A lysine on one helix of the bacterial small ribosomal subunit protein uS10 is surrounded by side chains from all three VH loops of the antibody Fv we start with. Structures and outcomes here, whether gains, losses or ties, are computed estimates, not measurements.

Target: MLEKQKAVKAKKDTKAKLRIKLKSYDAKMLESSVGKVVGLLIKSGAEIKGPIPLPKKRKLYTVLRANFKHKDSREQFERITYARMIDVVETGSKTMEYLQNLAIPVGVMVDVKVF

Starting Fv: VH: QVQLPESGPRLVKPSETLSLTCSVSGESISRGYHLYTWIRQHPGKGLEWIGNIFDPRLTDYSPSLKTRLTISIDTSKNQFYLRLNSATAADTAVYYCAREELERSDRGSYHFAMVVWGQGTTVTVSS VL: DIVMTQSPLSLPVTPGEPASISCRSSQSLRKRSLISKYDWYLQKPGQSPQLLIYLASNRFSGVPDRFSGSGSGTYFTLKISRVEAEDVGVYYCMQSSAEPYTFGQGTKVEIK

Co-folded model of the target and the binder:
């Protein structure tokens, strides 16, 4: 049953040559950067799967106000890390050159894994 | 709605540089994931791809023109440019700028296609 | 360079009848990709070209469904199921599988 369902994934699927993960605290900046990376990969002649959303990570922070007399004088902040993944299943002739020249905003973390 | 008016001299003398400007109106050239492209159409002939630009480091040029050709972009002016050195009569054409936009197929594949075109500008290379 | 050869180069049509335009590439457009990087453009009289079909068979947004594209490898076809007067102009096929991108010679479609 699992083998049949995932035959495209595990046994017959094209294995990725590269995996690109993008992360950011700013969802708009992430989405813009993901689109730019997809465009760059397609222009380079690559074939891709994705972009695939990865689970976002949420952290909660509590900050004390100047007056600690009451519990409701505390404030809570959350920080959400958004993530996307792109698999490059075939590289194009210019893919590695283009990735070396990739310009991504400072607020976006890019991780490239080669297989 | 995005428009791509072309501008530049209509007459260029042989051996001089053919220079054209494409002004992008209606949207910032920095917005999105587009390729900015030059195409020309020779008199009585079909269309010829000249090249495109994604950002200043990522240009692709037609090999037959590459040694004479520079395509550049100025995001602050919202313009991109064509410079073709050592013009000859063979460079006489209607020049179009175009924007390649990323289209998705029914099967989920991505593809750049020339979705937006300028109106074209005629350049004649003649004494 | 990949040479794109269109046929016919001139196509007089009667409104309401079907039309078919073919394009042949000098090399297979499938061998370098899982998909055929092949587009169709229409240049109406006095206008700039406009996109009709991309990736061999995908109609661009706003293009009437009387237009359809098909083909793979070296042979591609654009079909118009019922030609209308507004369909006159020059049709170009284009490949973007290899640089330089190249166009066919164009097919001029006119009303008889």
């Amino acid at each position: 049953m699992l083998e049949k369902q995932k035959a495209v994934k595990a046994k017959k699927d094209t294995k990725a040559k590269l995996r690109i993960k993008l992360k950011s605290y700013d969802a708009k900046m992430l989405e813009s950067s993901v689109g730019k990376v997809v465009g760059l990969l397609i222009k380079s002649g690559a074939e891709i799967k994705g972009p695939i959303p990865l689970p976002k990570k949420r952290k909660l922070y509590t900050v004390l106000r100047a007056n600690f007399k009451h519990k409701d004088s505390r404030e809570q902040f959350e920080r959400i890390t958004y993530a996307r993944m792109i698999d490059v299943v075939e590289t194009g002739s210019k893919t590695m050159e283009y990735l070396q020249n990739l310009a991504i905003p400072v607020g976006v973390m890019v991780d490239v894994k080669v297989f | 709605q995005v428009q791509l008016p072309e501008s530049g001299p209509r007459l260029v003398k042989p051996s001089e540089t053919l220079s054209l400007t494409c002004s992008v109106s209606g949207e910032s050239i920095s917005r999105g994931y587009h390729l900015y492209t030059w195409i020309r159409q020779h008199p009585g002939k079909g269309l010829e791809w000249i090249g495109n630009i994604f950002d200043p480091r990522l240009t692709d040029y037609s090999p037959s023109l590459k040694t004479r050709l520079t395509i550049s972009i100025d995001t602050s002016k919202n313009q991109f440019y064509l410079r073709l050195n050592s013009a000859t009569a063979a460079d006489t054409a209607v020049y179009y700028c175009a924007r390649e936009e990323l289209e998705r197929s029914d099967r989920g594949s991505y593809h750049f296609a020339m979705v937006v075109w300028g109106q074209g500008t005629t350049v004649t290379v003649s004494s | 360079d990949i040479v794109m050869t269109q046929s016919p180069l001139s196509l007089p049509v009667t409104p309401g009848e079907p039309a078919s335009i073919s394009c042949r590439s000098s090399q297979s457009l499938r061998k370098r990709s899982l998909i055929s990087k092949y587009d169709w453009y229409l240049q109406k009289p006095g206008q700039s070209p406009q996109l009709l079909i991309y990736l061999a068979s995908n109609r661009f947004s706003g293009v009437p469904d009387r237009f359809s594209g098909s083909g793979s490898g070296t042979y591609f076809t654009l079909k118009i199921s019922r030609v209308e007067a507004e369909d006159v102009g020059v049709y170009y096929c284009m490949q973007s599988s290899a640089e330089p991108y190249t166009f066919g010679q164009g097919t001029k479609v006119e009303i008889k």

Numbering is sequential along each chain. Binder residues carry VH or VL, and all others are the target's, including that lysine, Lys43. Each mutant is built on, and compared with, the best design so far: the reference.

## VH Y33F and L102Y

Problem: VH Tyr33 in CDR-H1 rests against Gly35 and Lys36, and VH Leu102 in CDR-H3 against Ile42. What happens with Y33F and L102Y?

Solution: The mutant underperforms in silico. VH Phe33 keeps both contacts, while VH Tyr102 trades Ile42 for Val38. Leaving Ile42 may cost more than VH Tyr110 gains from a new hydrogen bond to the Gly50 backbone.

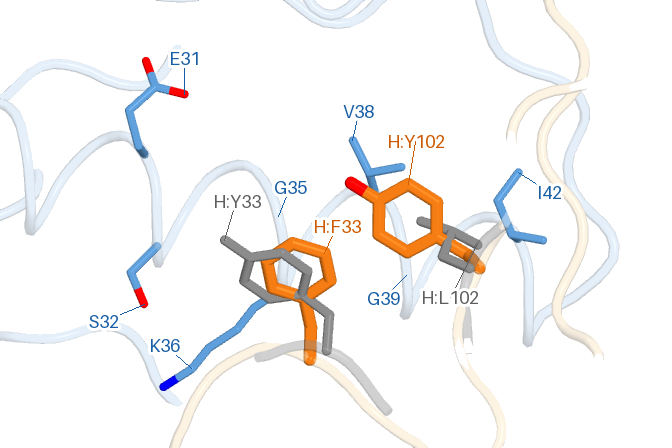
VH Y33F and L102Y near Gly35, Lys36, Val38 and Ile42, with old side chains gray, new ones orange and target residues blue. Throughout, dashed lines are the polar contacts of just the one model drawn; some don't hold up in repeat predictions, and the text doesn't count them.

## VH Y33F and R57Y

Problem: VH Arg57 in CDR-H2 lies against Asn101. How does R57Y fare alongside Y33F?

Solution: It ties with the reference, which stays. VH Phe33 adds Ser32, and VH Tyr57 finds no lasting partner. Either both changes are minor or they cancel.

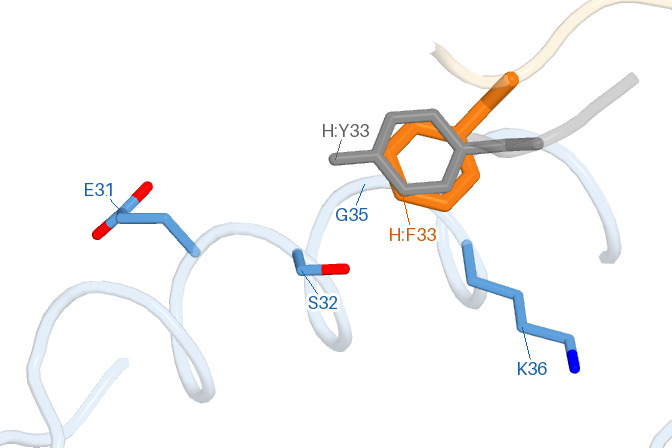
VH Y33F beside Ser32, Gly35 and Lys36.

## VL L34Y

Problem: VL Leu34 in CDR-L1 has no consistent target contact. Does L34Y change anything?

Solution: The result is level. Tyrosine stays unengaged too, which probably explains the tie, although the VL Ser33 backbone gains a hydrogen bond to Glu47.

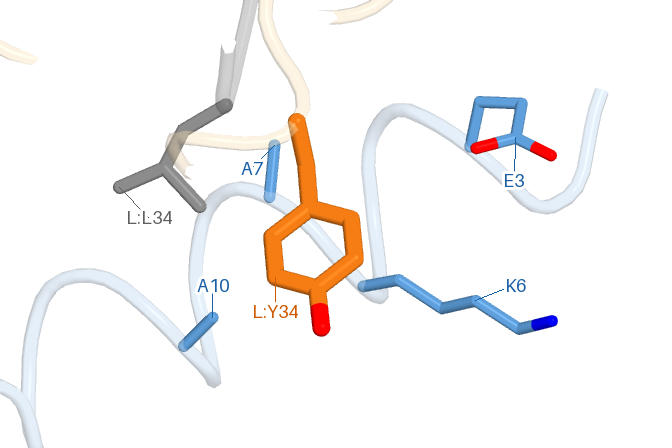
VL L34Y with Glu3, Lys6, Ala7 and Ala10, the old binder overlaid on the new pose.

## VH D60L and H111Y

Problem: VH Asp60 in CDR-H2 forms salt bridges with Lys43 and Lys94 and hydrogen-bonds to Tyr98. VH His111 in CDR-H3 grazes Ile42. What do D60L and H111Y do?

Solution: The mutant scores far below the reference and cannot be placed reliably on the target. Removing a negative charge between two lysines is the likely cause, though H111Y may contribute.

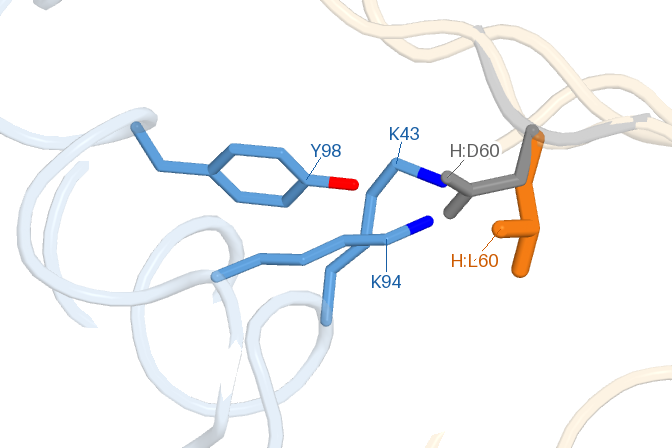
VH D60L near Lys43, Lys94 and Tyr98, overlaid on the earlier design's pose.

## VH N52W and L102I

Problem: VH Asn52 in CDR-H2 hydrogen-bonds to Lys43, and VH Leu102 touches Ile42. How do N52W and L102I compare?

Solution: They underperform in silico. VH Trp52 presses against Lys43 and Tyr98 without that bond, and Lys43 switches its salt bridge from VH Asp60 to VH Glu100. VH Ile102 only brushes Val38, Gly39 and Ile42. A disturbed lysine pocket or looser packing could be responsible.

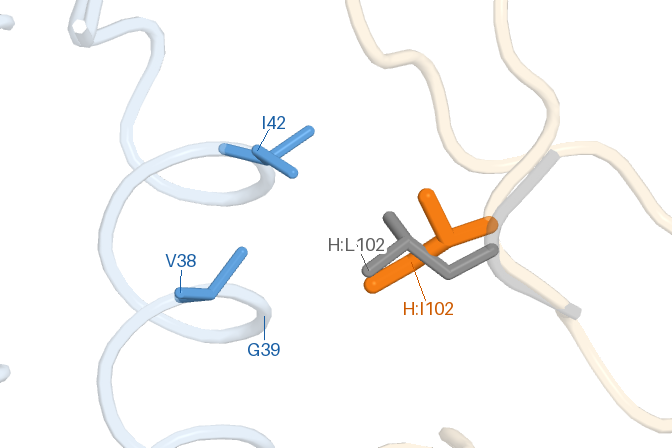
VH L102I beside Val38, Gly39 and Ile42.

## VH L35V and Y110R

Problem: VH Leu35 in CDR-H1 touches Lys43, while VH Tyr110 in CDR-H3 covers Val38, Ile42, Ile48 and Pro51. What follows from L35V and Y110R?

Solution: This mutant outperforms in silico and becomes the reference. VH Val35 still meets Lys43. VH Arg110 lies along Ile42 and Ile48 and hydrogen-bonds to the Gly50 backbone, while VH Asp55 gains a salt bridge to Lys36. Arginine's greasy stem and polar tip plausibly suit this patch, but the credit cannot be split.

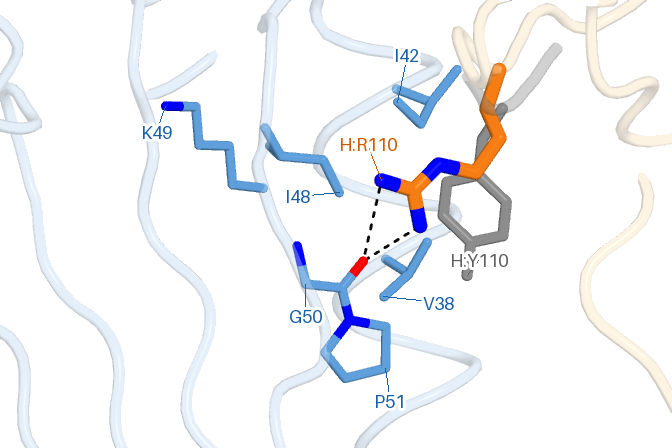
VH Y110R among Val38, Ile42, Ile48, Gly50 and Pro51.

## VH D55P

Problem: VH Asp55 in CDR-H2 now pairs with Lys36. What is the effect of D55P?

Solution: The two designs come out even, so aspartate stays. Proline only skims Lys36, but the VH Gly32 backbone picks up a hydrogen bond to it, perhaps compensating.

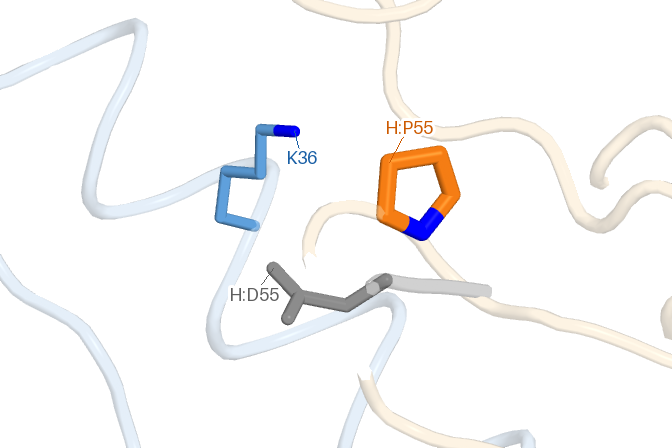
VH D55P next to Lys36.

## VH L58I

Problem: VH Leu58 in CDR-H2 sits against Leu40 and Tyr98. Does the isomeric replacement L58I matter?

Solution: It scores above the reference and is carried forward. Isoleucine keeps both partners and also reaches the target's Leu102. Its branching probably fits this hydrophobic patch better, even though VH Arg57 loses a hydrogen bond to the Asn101 backbone.

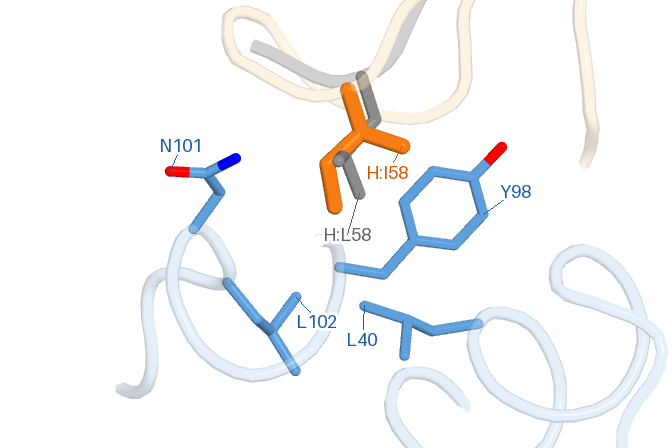
VH L58I with Leu40, Tyr98, Asn101 and Leu102.

## VH R110W

Problem: VH Arg110 spans Ile42, Ile48 and the Gly50 backbone. How does R110W perform there?

Solution: The mutant falls below the reference. Tryptophan makes the same contacts, hydrogen bond included, but the pose moves. VH Ile58 leaves Leu102, and VH Asp60 fits less closely against Lys94. The rigid ring seems to be accommodated at the expense of CDR-H2.

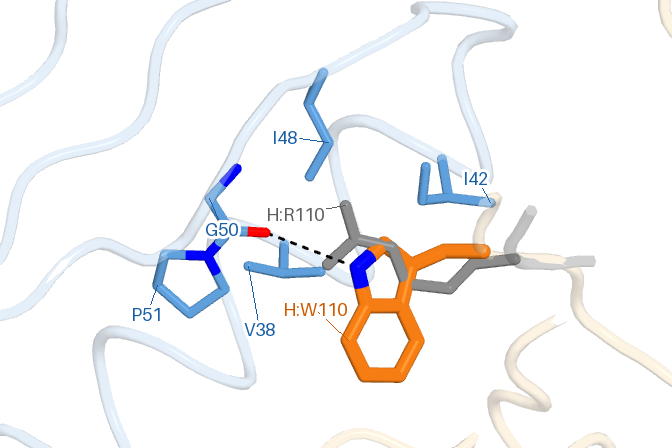
VH R110W near Ile42, Ile48 and Gly50.

## VH Y33P and VL I35N

Problem: VH Tyr33 now hydrogen-bonds to Ser32 and leans on Gly35 and Lys36. VL Ile35 in CDR-L1 has no regular partner. What comes of VH Y33P with VL I35N?

Solution: The pair outperforms in silico, giving a new reference. VH Pro33 gives up the hydrogen bonds and settles against Gly35 and Gly39, while VL Asn35 remains unengaged. Glycines leave a helix surface open, which may suit a compact ring, though neither replacement is tested alone.

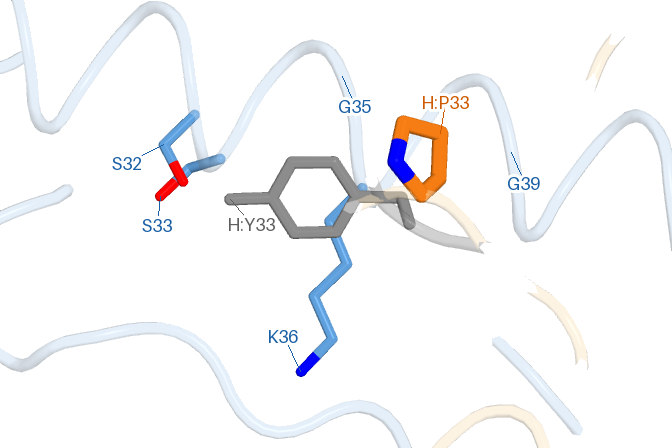
VH Y33P beside Ser32, Gly35, Lys36 and Gly39.

## VH D55H and R110I

Problem: VH Asp55 pairs with Lys36, and VH Arg110 reaches across Ile42 and Ile48 to Gly50. What about D55H with R110I?

Solution: The mutant underperforms in silico. VH His55 drops out of contact, and VH Ile110 retains only Ile42. Since D55P loses the salt bridge without penalty, the shorter reach at VH 110 is the likelier cause.

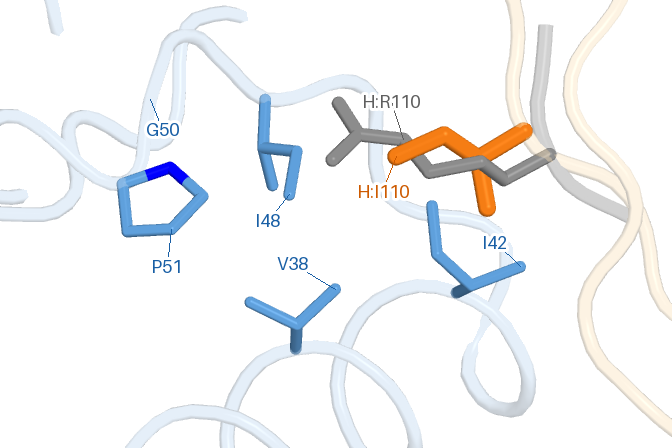
VH R110I with Ile42, Ile48 and Gly50.

## VH F54H and VL R32L

Problem: VH Phe54 in CDR-H2 covers Lys36, Gly39, Leu40 and Lys43. VL Arg32 in CDR-L1 lies against Glu47 and Glu90. How do VH F54H and VL R32L fare?

Solution: Together they score below the reference. VH His54 leaves Lys36 and Gly39 and gains Tyr98, while VL Leu32 just grazes Lys11 and Glu47. Lys43 exchanges VH Asn52 and VH Asp60 for VH Glu100 and VL Tyr101. That rearrangement, or the loss of a positive charge beside two glutamates, may explain the drop.

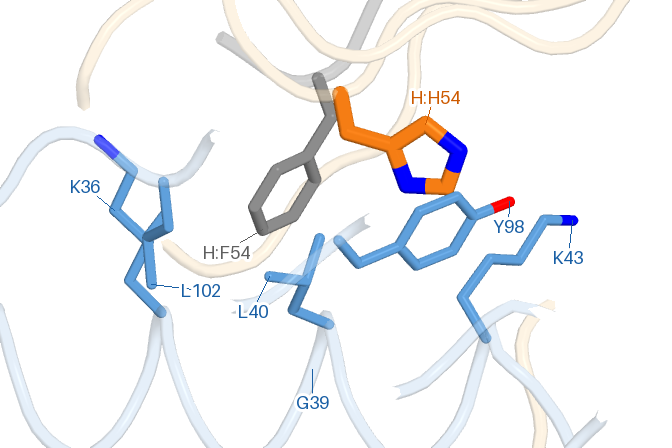
VH F54H among Lys36, Gly39, Leu40, Lys43 and Tyr98.

## VH V35I and R110Y

Problem: VH Val35 touches Lys43, and VH Arg110 contacts both isoleucines and Gly50. What happens with V35I and R110Y, the latter restoring the starting residue?

Solution: The reference comes out ahead. VH Ile35 keeps Lys43. VH Tyr110 adds Val38 but misses the Gly50 bond, and VH Ile58 loses touch with Asn101. This again hints that arginine fits best, though the extra bulk at VH 35 could also matter.

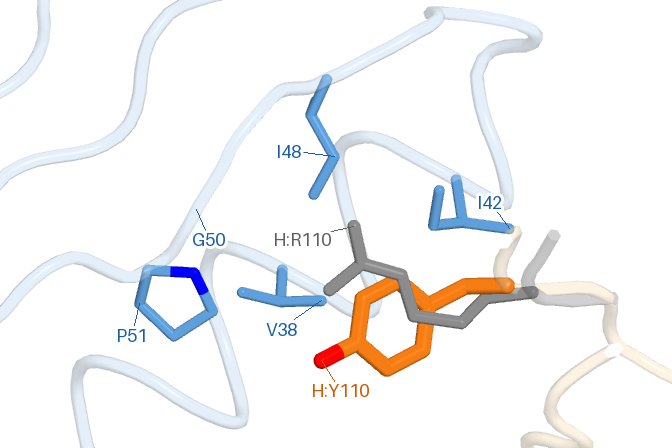
VH R110Y near Val38, Ile42, Ile48 and Gly50.

## VH D55E

Problem: VH Asp55 forms a salt bridge with Lys36. Does a longer acid, D55E, make a difference?

Solution: It scores on a par with the reference and is not kept. Glutamate preserves the bridge and adds some packing against Lys36, suggesting again that this position is tolerant.

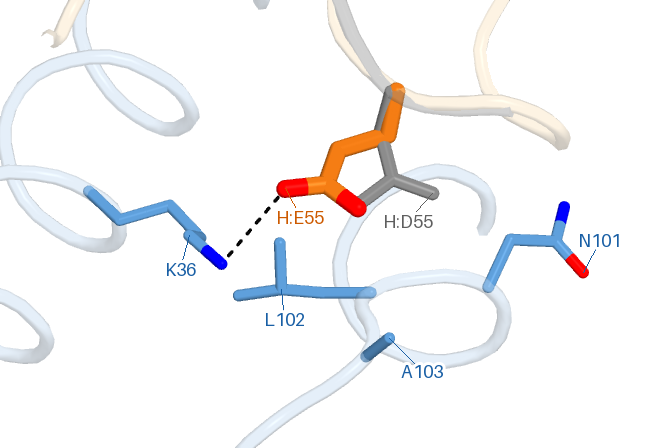
VH D55E with Lys36, Asn101, Leu102 and Ala103.

## VH I58N

Problem: VH Ile58 touches Leu40, Tyr98, Asn101 and Leu102. How does the polar replacement I58N compare?

Solution: It is a draw, and isoleucine stays. Asparagine keeps Leu40 and Tyr98 and hydrogen-bonds to Asn101 and the Tyr98 backbone. These bonds may offset the lost Leu102 contact and the broken bridge from VH Asp55 to Lys36.

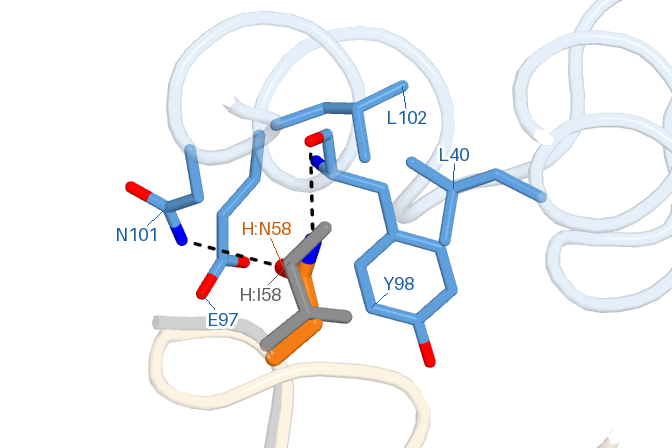
VH I58N beside Leu40, Tyr98, Asn101 and Leu102.

## VH D60F

Problem: VH Asp60 links Lys43, Lys94 and Tyr98. What does D60F do by itself?

Solution: It underperforms in silico. Phenylalanine touches Lys43 and Tyr98 but cannot form the salt bridges or hydrogen bond. Lys43 turns from VH Asn52 and VH Phe54 toward VL Glu99 and VL Tyr101. As with D60L, the missing carboxylate is the probable reason.

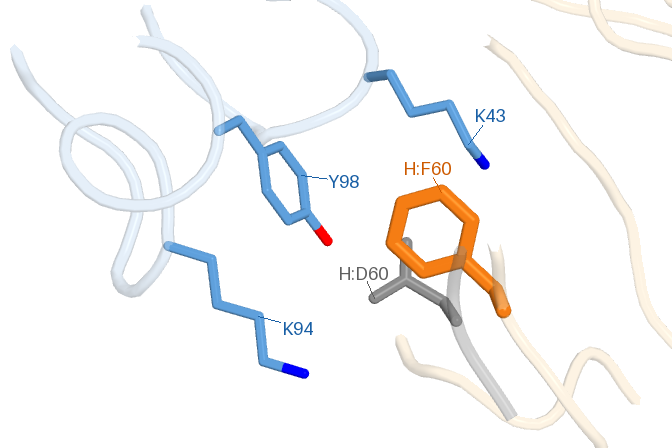
VH D60F with Lys43, Lys94 and Tyr98.

## The resulting design

The best design carries VH Y33P, L35V, L58I and Y110R, plus VL I35N. It scores far above the start in silico, with a confidently predicted interface.

Final Fv: VH: QVQLPESGPRLVKPSETLSLTCSVSGESISRGPHVYTWIRQHPGKGLEWIGNIFDPRITDYSPSLKTRLTISIDTSKNQFYLRLNSATAADTAVYYCAREELERSDRGSRHFAMVVWGQGTTVTVSS VL: DIVMTQSPLSLPVTPGEPASISCRSSQSLRKRSLNSKYDWYLQKPGQSPQLLIYLASNRFSGVPDRFSGSGSGTYFTLKISRVEAEDVGVYYCMQSSAEPYTFGQGTKVEIK

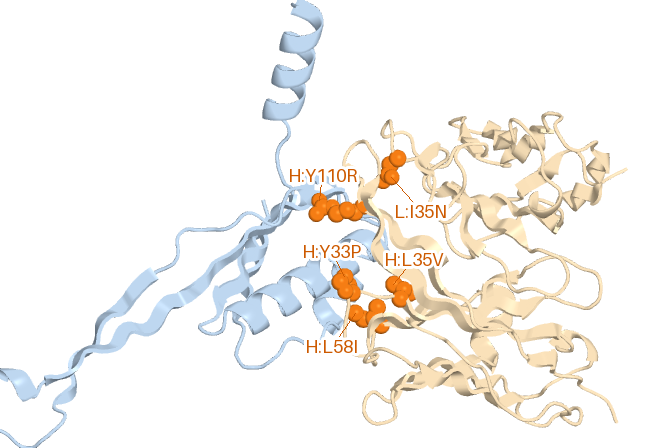
The final complex, with the target pale blue, the binder pale orange and side chains that differ from the start as orange spheres.

## What this target wants

The predictions favor a polar pocket for Lys43, with aspartate at VH 60 and asparagine at VH 52. VH Asp60 also shares Lys94 with VL Glu99. Nonpolar side chains cover the surrounding helix: VH Pro33 at the glycines, then VH Val35, VH Phe54, VH Leu102 and VH Phe112.

At VH 110, the preferred residue is arginine, long and flexible enough to cross Ile42 and Ile48 and reach the Gly50 backbone. VH 58 accepts either isoleucine's packing or asparagine's hydrogen bonds, while VH 55 and VL 34 appear forgiving. VL Arg32 sits beside two glutamates, though its contribution is not isolated.

The models argue against hydrophobic residues at VH 60 and bulky rings at VH 110. They also discourage disturbing the Lys43 pocket: every mutant in which that lysine changes partners scores below its reference.